# Nanobody contacts on a helical surface of a 14-3-3 protein

The surface covered by the nanobody lay on helices of a 14-3-3 domain-containing protein from Protostomia. It combined a hydrophobic patch with an arginine, a tryptophan and several other charged or polar side chains.

Target sequence: MSSSMSGWLTSSNISGREDLVHIAKLAEQAERYDDMATAMKAVTEKGQELGNEERNLLSVAYKNVVGARRSSWRVISSIESKTEGSERKQSMAKEYRQKIESELQRICKEVLTFSTSI

Starting nanobody: EVQLVESGGGLVQPGGSLRLSCAASGFTFSKYEMSWVRQAPGKGLEWVATILGPNIYTDYVDSVKGRFTISRDNAKKSLYLQMNSLRAEDTAVYYCAKGKSFVPGLDYDYRGQGTLVTVSS

The predicted pose of the binder on its target:
């Protein structure tokens, strides 16, 4: 799923720094924060220091992306604890919670990479 | 060798404030999420707050939201917890924790010796 935005950027020939920032702003207006994060991650990969606007866009994108996964994690964790009477349903909730945890771990690694680079 | 040394605990009246500090060494501080966890007398460990980057992401357990602020200074390899409007239920040993997991579980690589915060009339 995360690779679909990167594929679209490539197929649309969107690779310039200014164009990526513009796409990130469009994604913000559309409340598509995963796309916004992908665009701003691509900006960081250009290797140049970020300006104030770019740092803000990066921060907004990742706060929303992390927040959404943490919210999802809390919902699934609650359901998991309430299904202790059904081994199969509890096992499915646990597996899904772990999928969300894996997404969070990946996103957090990205955030820490930006903090080291900046 | 990873070391985490907490300081700043003490005795304070309800409504008071304290600022905890954690000095880190033995790892590249800026590359890791850092957390505060606490253990009240006779209870298990409770996650309090996590910070990923200085200005990117922080999160808190509901009971401390609006009262506590986690921060870090990567240049000084230091983690902080500003605690305001303290309550008796905040009494605990507070630990600085180096994580490898963002999710609020208690699966941390390292934890310091802790600093005692006592909130009492």

All structures and binding effects were computed, not measured, and may be mistaken. Numbering is sequential along each chain, without an antibody scheme, and residues belong to the nanobody unless assigned to the target. Each design was made from the incumbent, the best design up to that point.

## Around target R70

Design 1 carried D59->Q in CDR2, where the aspartate had formed a salt bridge with target R70. Predicted affinity was far lower, and no reliable pose emerged. Glutamine can hydrogen-bond but is neutral, so the charge probably mattered.

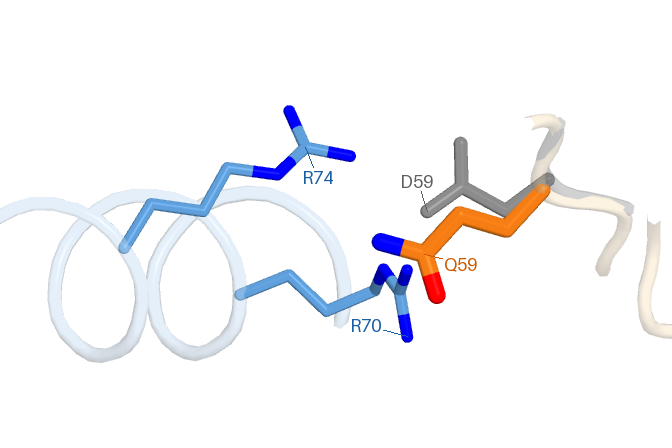
D59->Q overlaid on the incumbent's pose near target R70 and R74, with the old side chain gray, the new one orange and target residues blue. Only one of the repeated predictions is pictured each time, with dashes for its possible hydrogen bonds; the text counts only contacts that most of the models share.

Design 2, D59->R + S101->R, changed the same aspartate and a CDR3 serine that had grazed target Q105. It gave much lower predicted affinity and could not be placed confidently. Repulsion between R59 and target R70 was a plausible contributor.

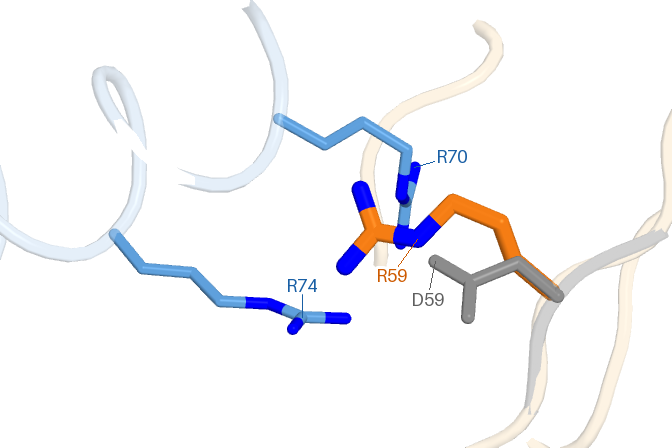
D59->R overlaid on the incumbent's pose near target R70 and R74.

Design 3, D59->I + P104->M, replaced the aspartate and a CDR3 proline resting on target R70 and W73. Predicted affinity was again far lower, with no dependable pose. Every replacement of D59 had removed its negative charge, the simplest shared explanation.

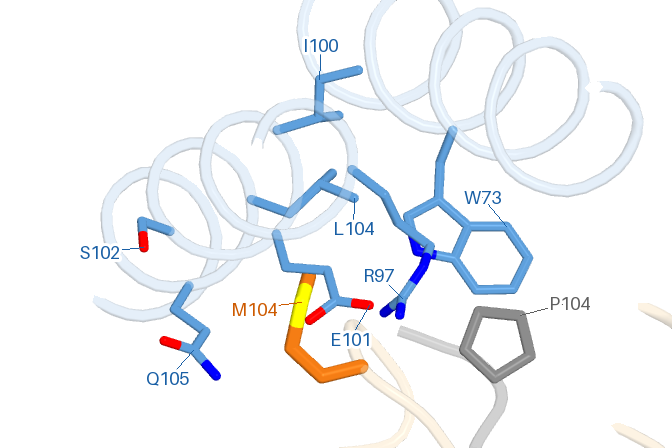
P104->M overlaid on the incumbent's pose near target W73, E101 and L104.

## The hydrophobic patch around target V111

Design 4 combined E33->V + L52->I. In CDR1, E33 had lightly touched target C108 and L112, while L52 in CDR2 had packed against target C108 and V111. Predicted affinity was higher, and both mutations were kept. V33 only grazed target C108, and I52 lay against target V111 and L112. Either removing a charge beside nonpolar residues or reshaping the packing could have helped.

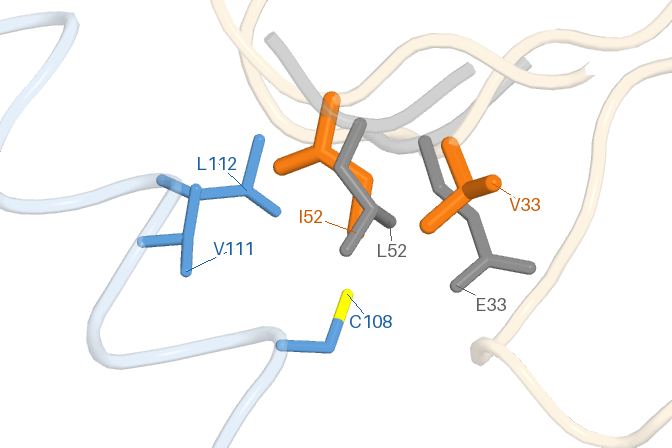
E33->V + L52->I with target C108, V111 and L112.

Design 5 introduced G53->L at a CDR2 glycine in marginal contact with target L112 and S115. It became the incumbent, with higher predicted affinity. L53 reached target V111, F114 and S115, and I56 gained target L58. The added hydrophobic burial apparently outweighed the contacts that V103 lost with target E101 and P104 lost with target R70 and W73.

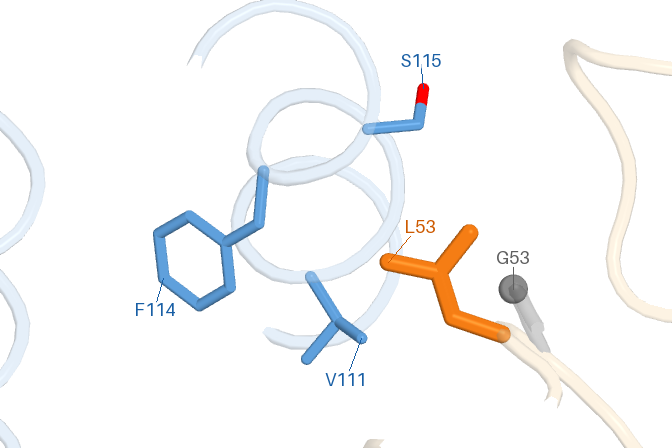
G53->L with target V111, F114 and S115.

## The CDR2 and CDR3 footprint

Design 6 carried F102->P + L106->V in CDR3. F102 had contacted target V66, R70 and C108, with a backbone hydrogen bond to that arginine, and L106 had rested on target W73. Predicted affinity was higher, so the pair was carried forward. P102 met target R70 and L104, V106 had no stable partner, S101 gained target Q105, and P104 regained target W73. Proline may have stiffened the loop favorably, although neither mutation was tested alone.

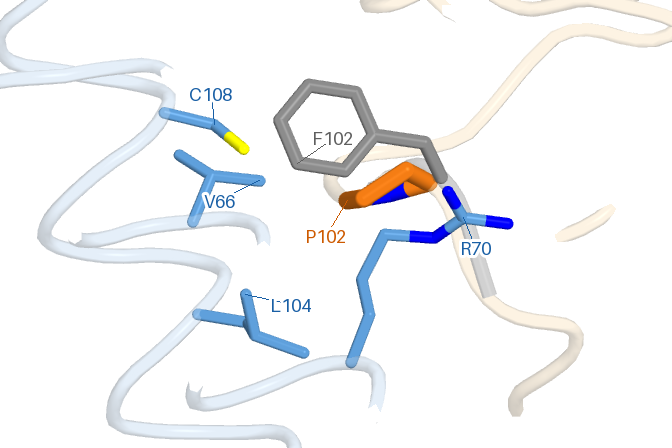
F102->P with target V66, R70, L104 and C108.

In design 7, Y57->V + S101->Y, the CDR2 tyrosine had covered target Y62, K63 and V66, and the serine target L104 and Q105. The result was lower predicted affinity. V57 touched target V111 instead, while Y101 met target V66, L104 and C108, and P102 lost target L104. The new ring apparently did not compensate for the one removed.

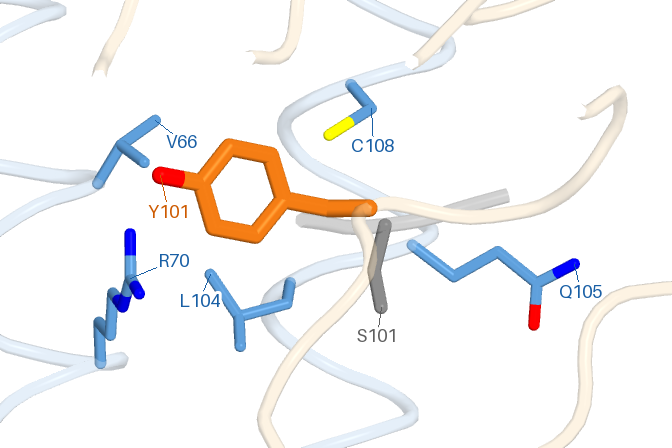
S101->Y with target V66, L104, Q105 and C108.

Design 8, Y57->Q + K100->Y, altered the same tyrosine and a CDR3 lysine lying against target Q105. Predicted affinity was much lower, and the pose was uncertain. Loss of the ring at 57 may again have contributed, as may the change at 100.

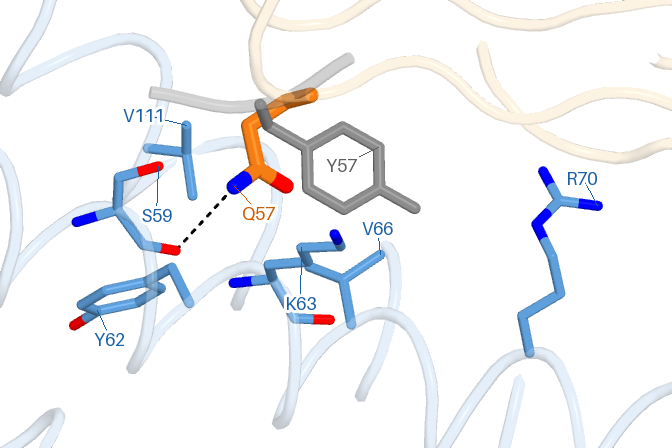
Y57->Q with target Y62, K63, V66 and R70.

Design 9 made V33->T + P102->L, where the valine had by then packed against target C108 and the proline against target R70 and L104. It had lower predicted affinity than the incumbent. T33 only brushed target C108 and L112, and P104 lost target W73. L102 contacted target V66 and C108 and restored the backbone hydrogen bond to target R70. Polarity at 33 or a looser loop might have outweighed those gains.

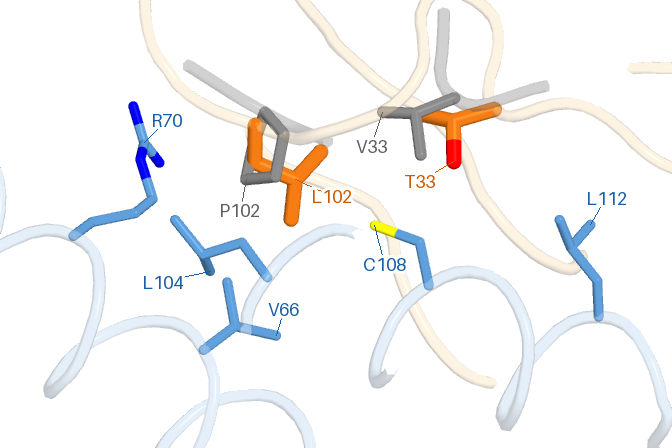
V33->T + P102->L with target V66, R70, L104, C108 and L112.

Design 10, I52->L + L53->A, changed an isoleucine on target C108, V111 and L112 and a leucine on target V111 and F114. Far lower predicted affinity followed, without a trustworthy pose. Alanine was probably too short to cover the patch as L53 had.

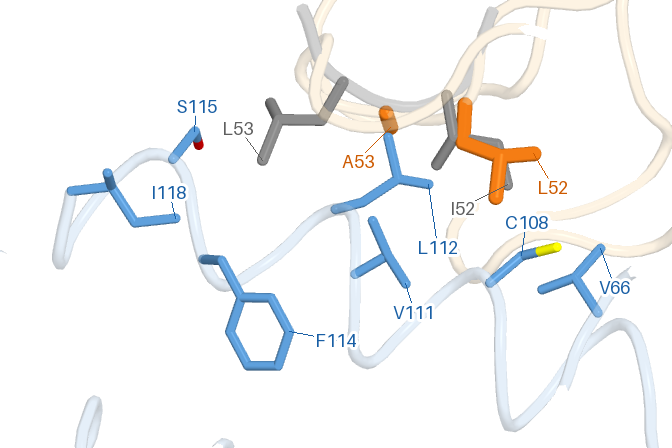
I52->L + L53->A overlaid on the incumbent's pose near target C108, V111, L112 and F114.

## The flanks at target S59 and W73

Design 11 paired N55->G + V103->I. N55 in CDR2 had skimmed target R55 and S59, and V103 in CDR3 had contacted target W73 and L104. Predicted affinity was higher, and this design replaced the incumbent. G55 grazed target S59, while I103 kept the valine's partners and added target E101. V106 gained target W73 and E101, P104 lost target W73, and the P102 backbone hydrogen-bonded to target R70. Fuller packing at 103 or an easier turn at glycine could have been responsible.

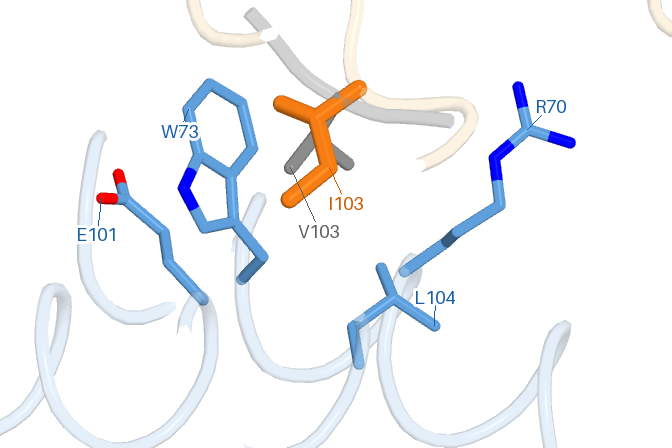
V103->I with target R70, W73, E101 and L104.

Design 12 carried S30->I + I56->Y. S30 in CDR1 had scarcely reached target L112, whereas I56 in CDR2 had packed against target R55 and L58 and made a backbone hydrogen bond to target S59. Predicted affinity was far lower. I30 remained peripheral, and Y56 contacted target L58, S59 and V111 without the hydrogen bond, suggesting that the ring had displaced the backbone.

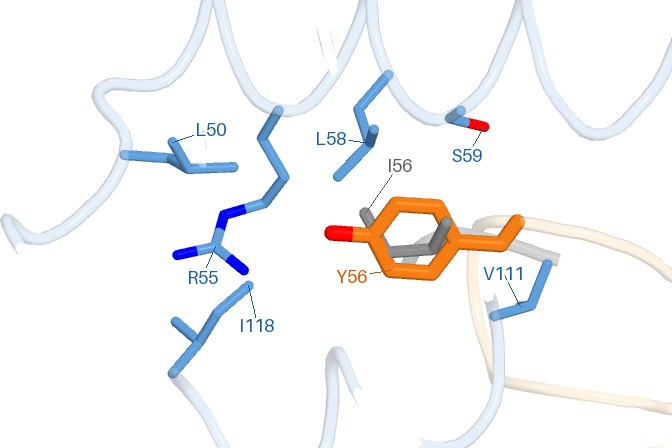
I56->Y with target R55, L58, S59 and V111.

Design 13 introduced I103->H at the contact with target W73, E101 and L104. Predicted affinity was essentially unchanged, and the incumbent stayed. H103 met target R70, W73 and L104, while several neighboring contacts disappeared, including a hydrogen bond from D107 to target Q105. The contacts did not explain why these losses cost so little.

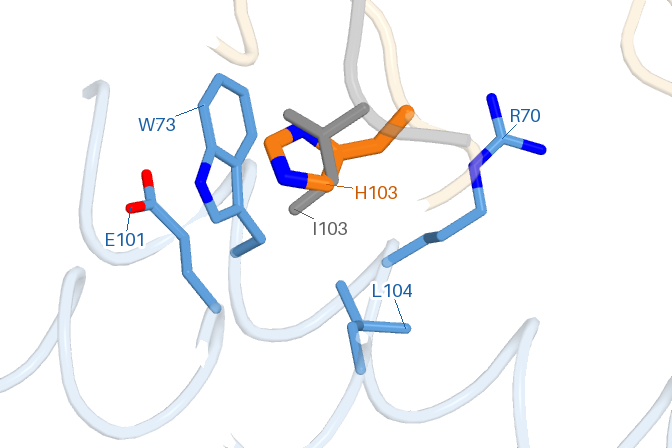
I103->H with target R70, W73, E101 and L104.

## Target C108 and the surrounding surface

Design 14, V33->D + K100->S, replaced residues that had rested on target C108 and Q105, respectively. Predicted affinity was much lower, and no pose was convincing. A carboxylate beside the hydrophobic patch was probably costly to desolvate, though the lost lysine could also have mattered.

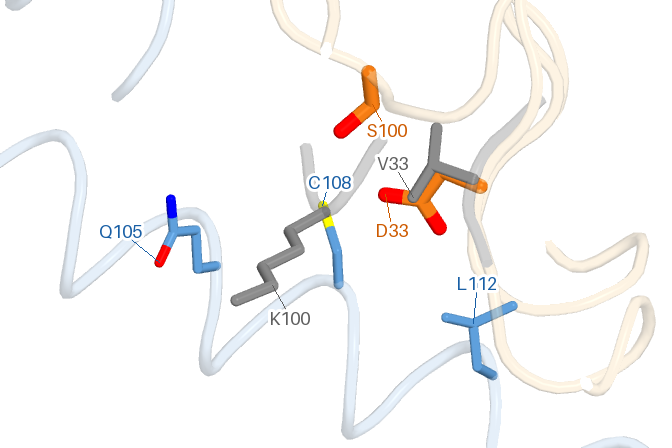
V33->D + K100->S overlaid on the incumbent's pose near target Q105, C108 and L112.

Design 15 made Y57->S + S101->A. Y57 had lain on target K63 and V66 and hydrogen-bonded to target R70, and S101 had touched target L104 and Q105. The pair gave far lower predicted affinity. A101 preserved the serine's contacts, but S57 merely brushed target V111, pointing to the missing tyrosine as the likelier cause.

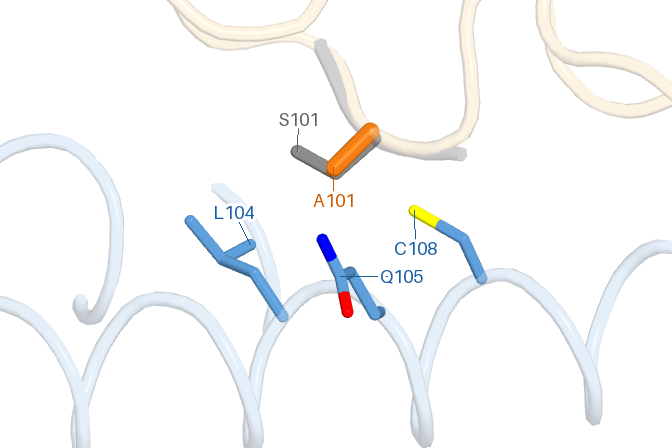
S101->A with target L104, Q105 and C108.

Design 16, V33->W + I56->E, changed the valine on target C108 and the isoleucine beside target R55, L58 and S59. Predicted affinity was far lower, with the binding mode unresolved. Tryptophan may have been too bulky, and glutamate poorly suited to target L58 despite the nearby arginine.

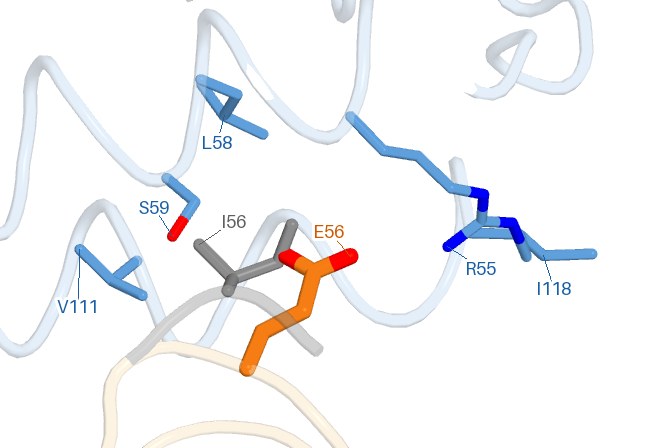
I56->E overlaid on the incumbent's pose near target R55, L58 and S59.

Design 17, I52->L + L53->G, restored the starting residues where I52 had covered target C108, V111 and L112 and L53 had covered target V111, F114 and S115. It had much lower predicted affinity. L52 kept the same partners, but G53 only skimmed the patch, and contacts shifted elsewhere. Together with design 5, this implicated the loss of the side chain at 53.

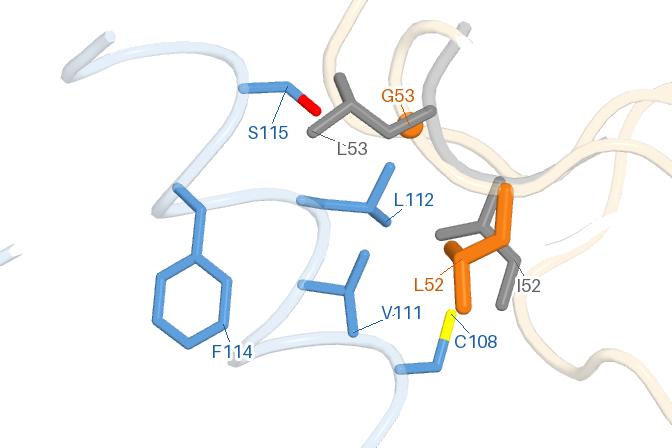
I52->L + L53->G with target C108, V111, L112, F114 and S115.

## The polar edge at target E101 and Q105

Design 18 carried D107->S in CDR3, where the aspartate had hydrogen-bonded to target Q105. Predicted affinity stayed about level, and the mutation was not retained. S107 made no persistent contact, so the bond seemed dispensable, perhaps because water could replace it.

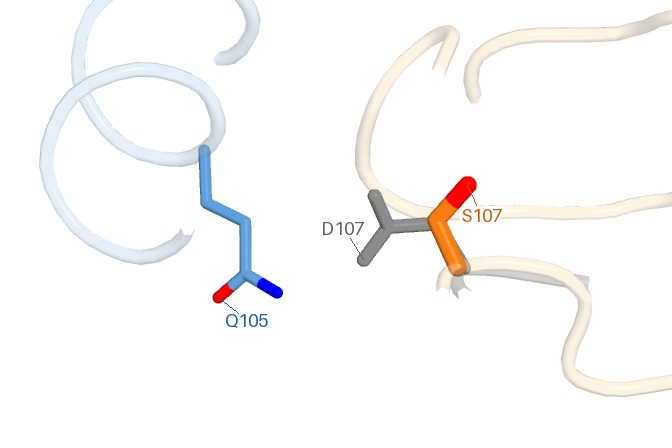
D107->S with target Q105.

In design 19, Y32->I + S101->K, the CDR1 tyrosine had grazed target L112 and the serine had contacted target L104 and Q105. Predicted affinity was lower. I32 remained marginal, and K101 formed a salt bridge with target E101. However, K100 lost target Q105, and P102 lost its packing and hydrogen bond with target R70, which probably cost more than the new ion pair returned.

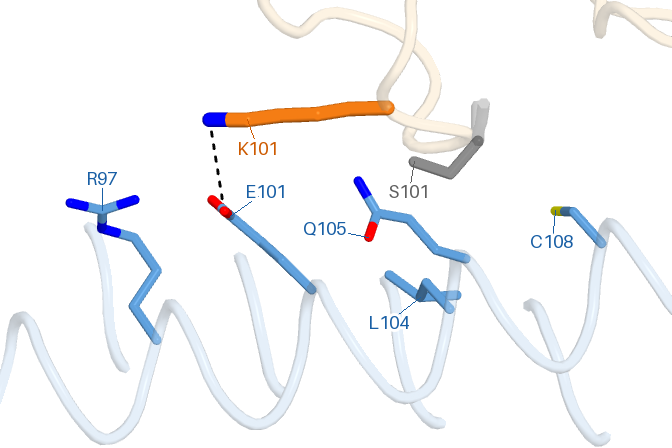
S101->K with target E101, L104 and Q105.

## The interface as a whole

Design 11 was the best overall, with far higher predicted affinity than the starting nanobody. It carried E33->V + L52->I + G53->L + N55->G + F102->P + V103->I + L106->V.

Final nanobody: EVQLVESGGGLVQPGGSLRLSCAASGFTFSKYVMSWVRQAPGKGLEWVATIILPGIYTDYVDSVKGRFTISRDNAKKSLYLQMNSLRAEDTAVYYCAKGKSPIPGVDYDYRGQGTLVTVSS

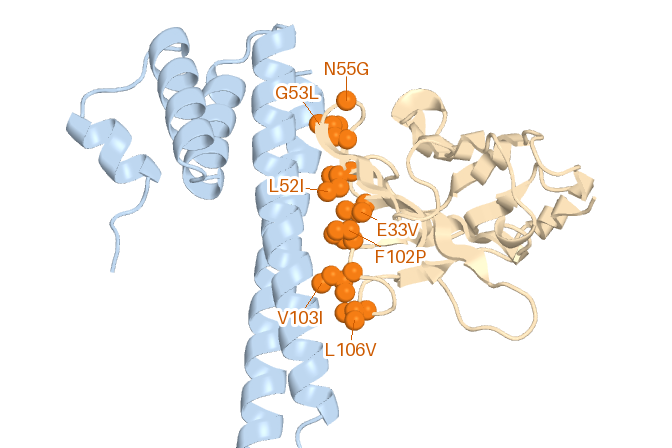
The final complex, with the target pale blue, the nanobody pale orange and side chains that differ from the start as orange spheres.

The predictions favored a binder that surrounded target R70 with an acidic side chain at 59, a tyrosine at 57, framework W47 and the backbone of a proline at 102. On the patch formed by target C108, V111, L112 and F114, they favored aliphatic residues at 33, 52 and 53, with the clearest evidence for L53. The flanks were served by isoleucine at 56, against target L58, and by isoleucine or histidine at 103, against target W73.

Designs with lower predicted affinity had removed the charge at 59 or the ring at 57, shortened 53, placed polar or bulky residues at 33 or 56, replaced K100, or enlarged 101. Most of these mutations came in pairs, so their individual costs remained uncertain, but the predictions favored avoiding them.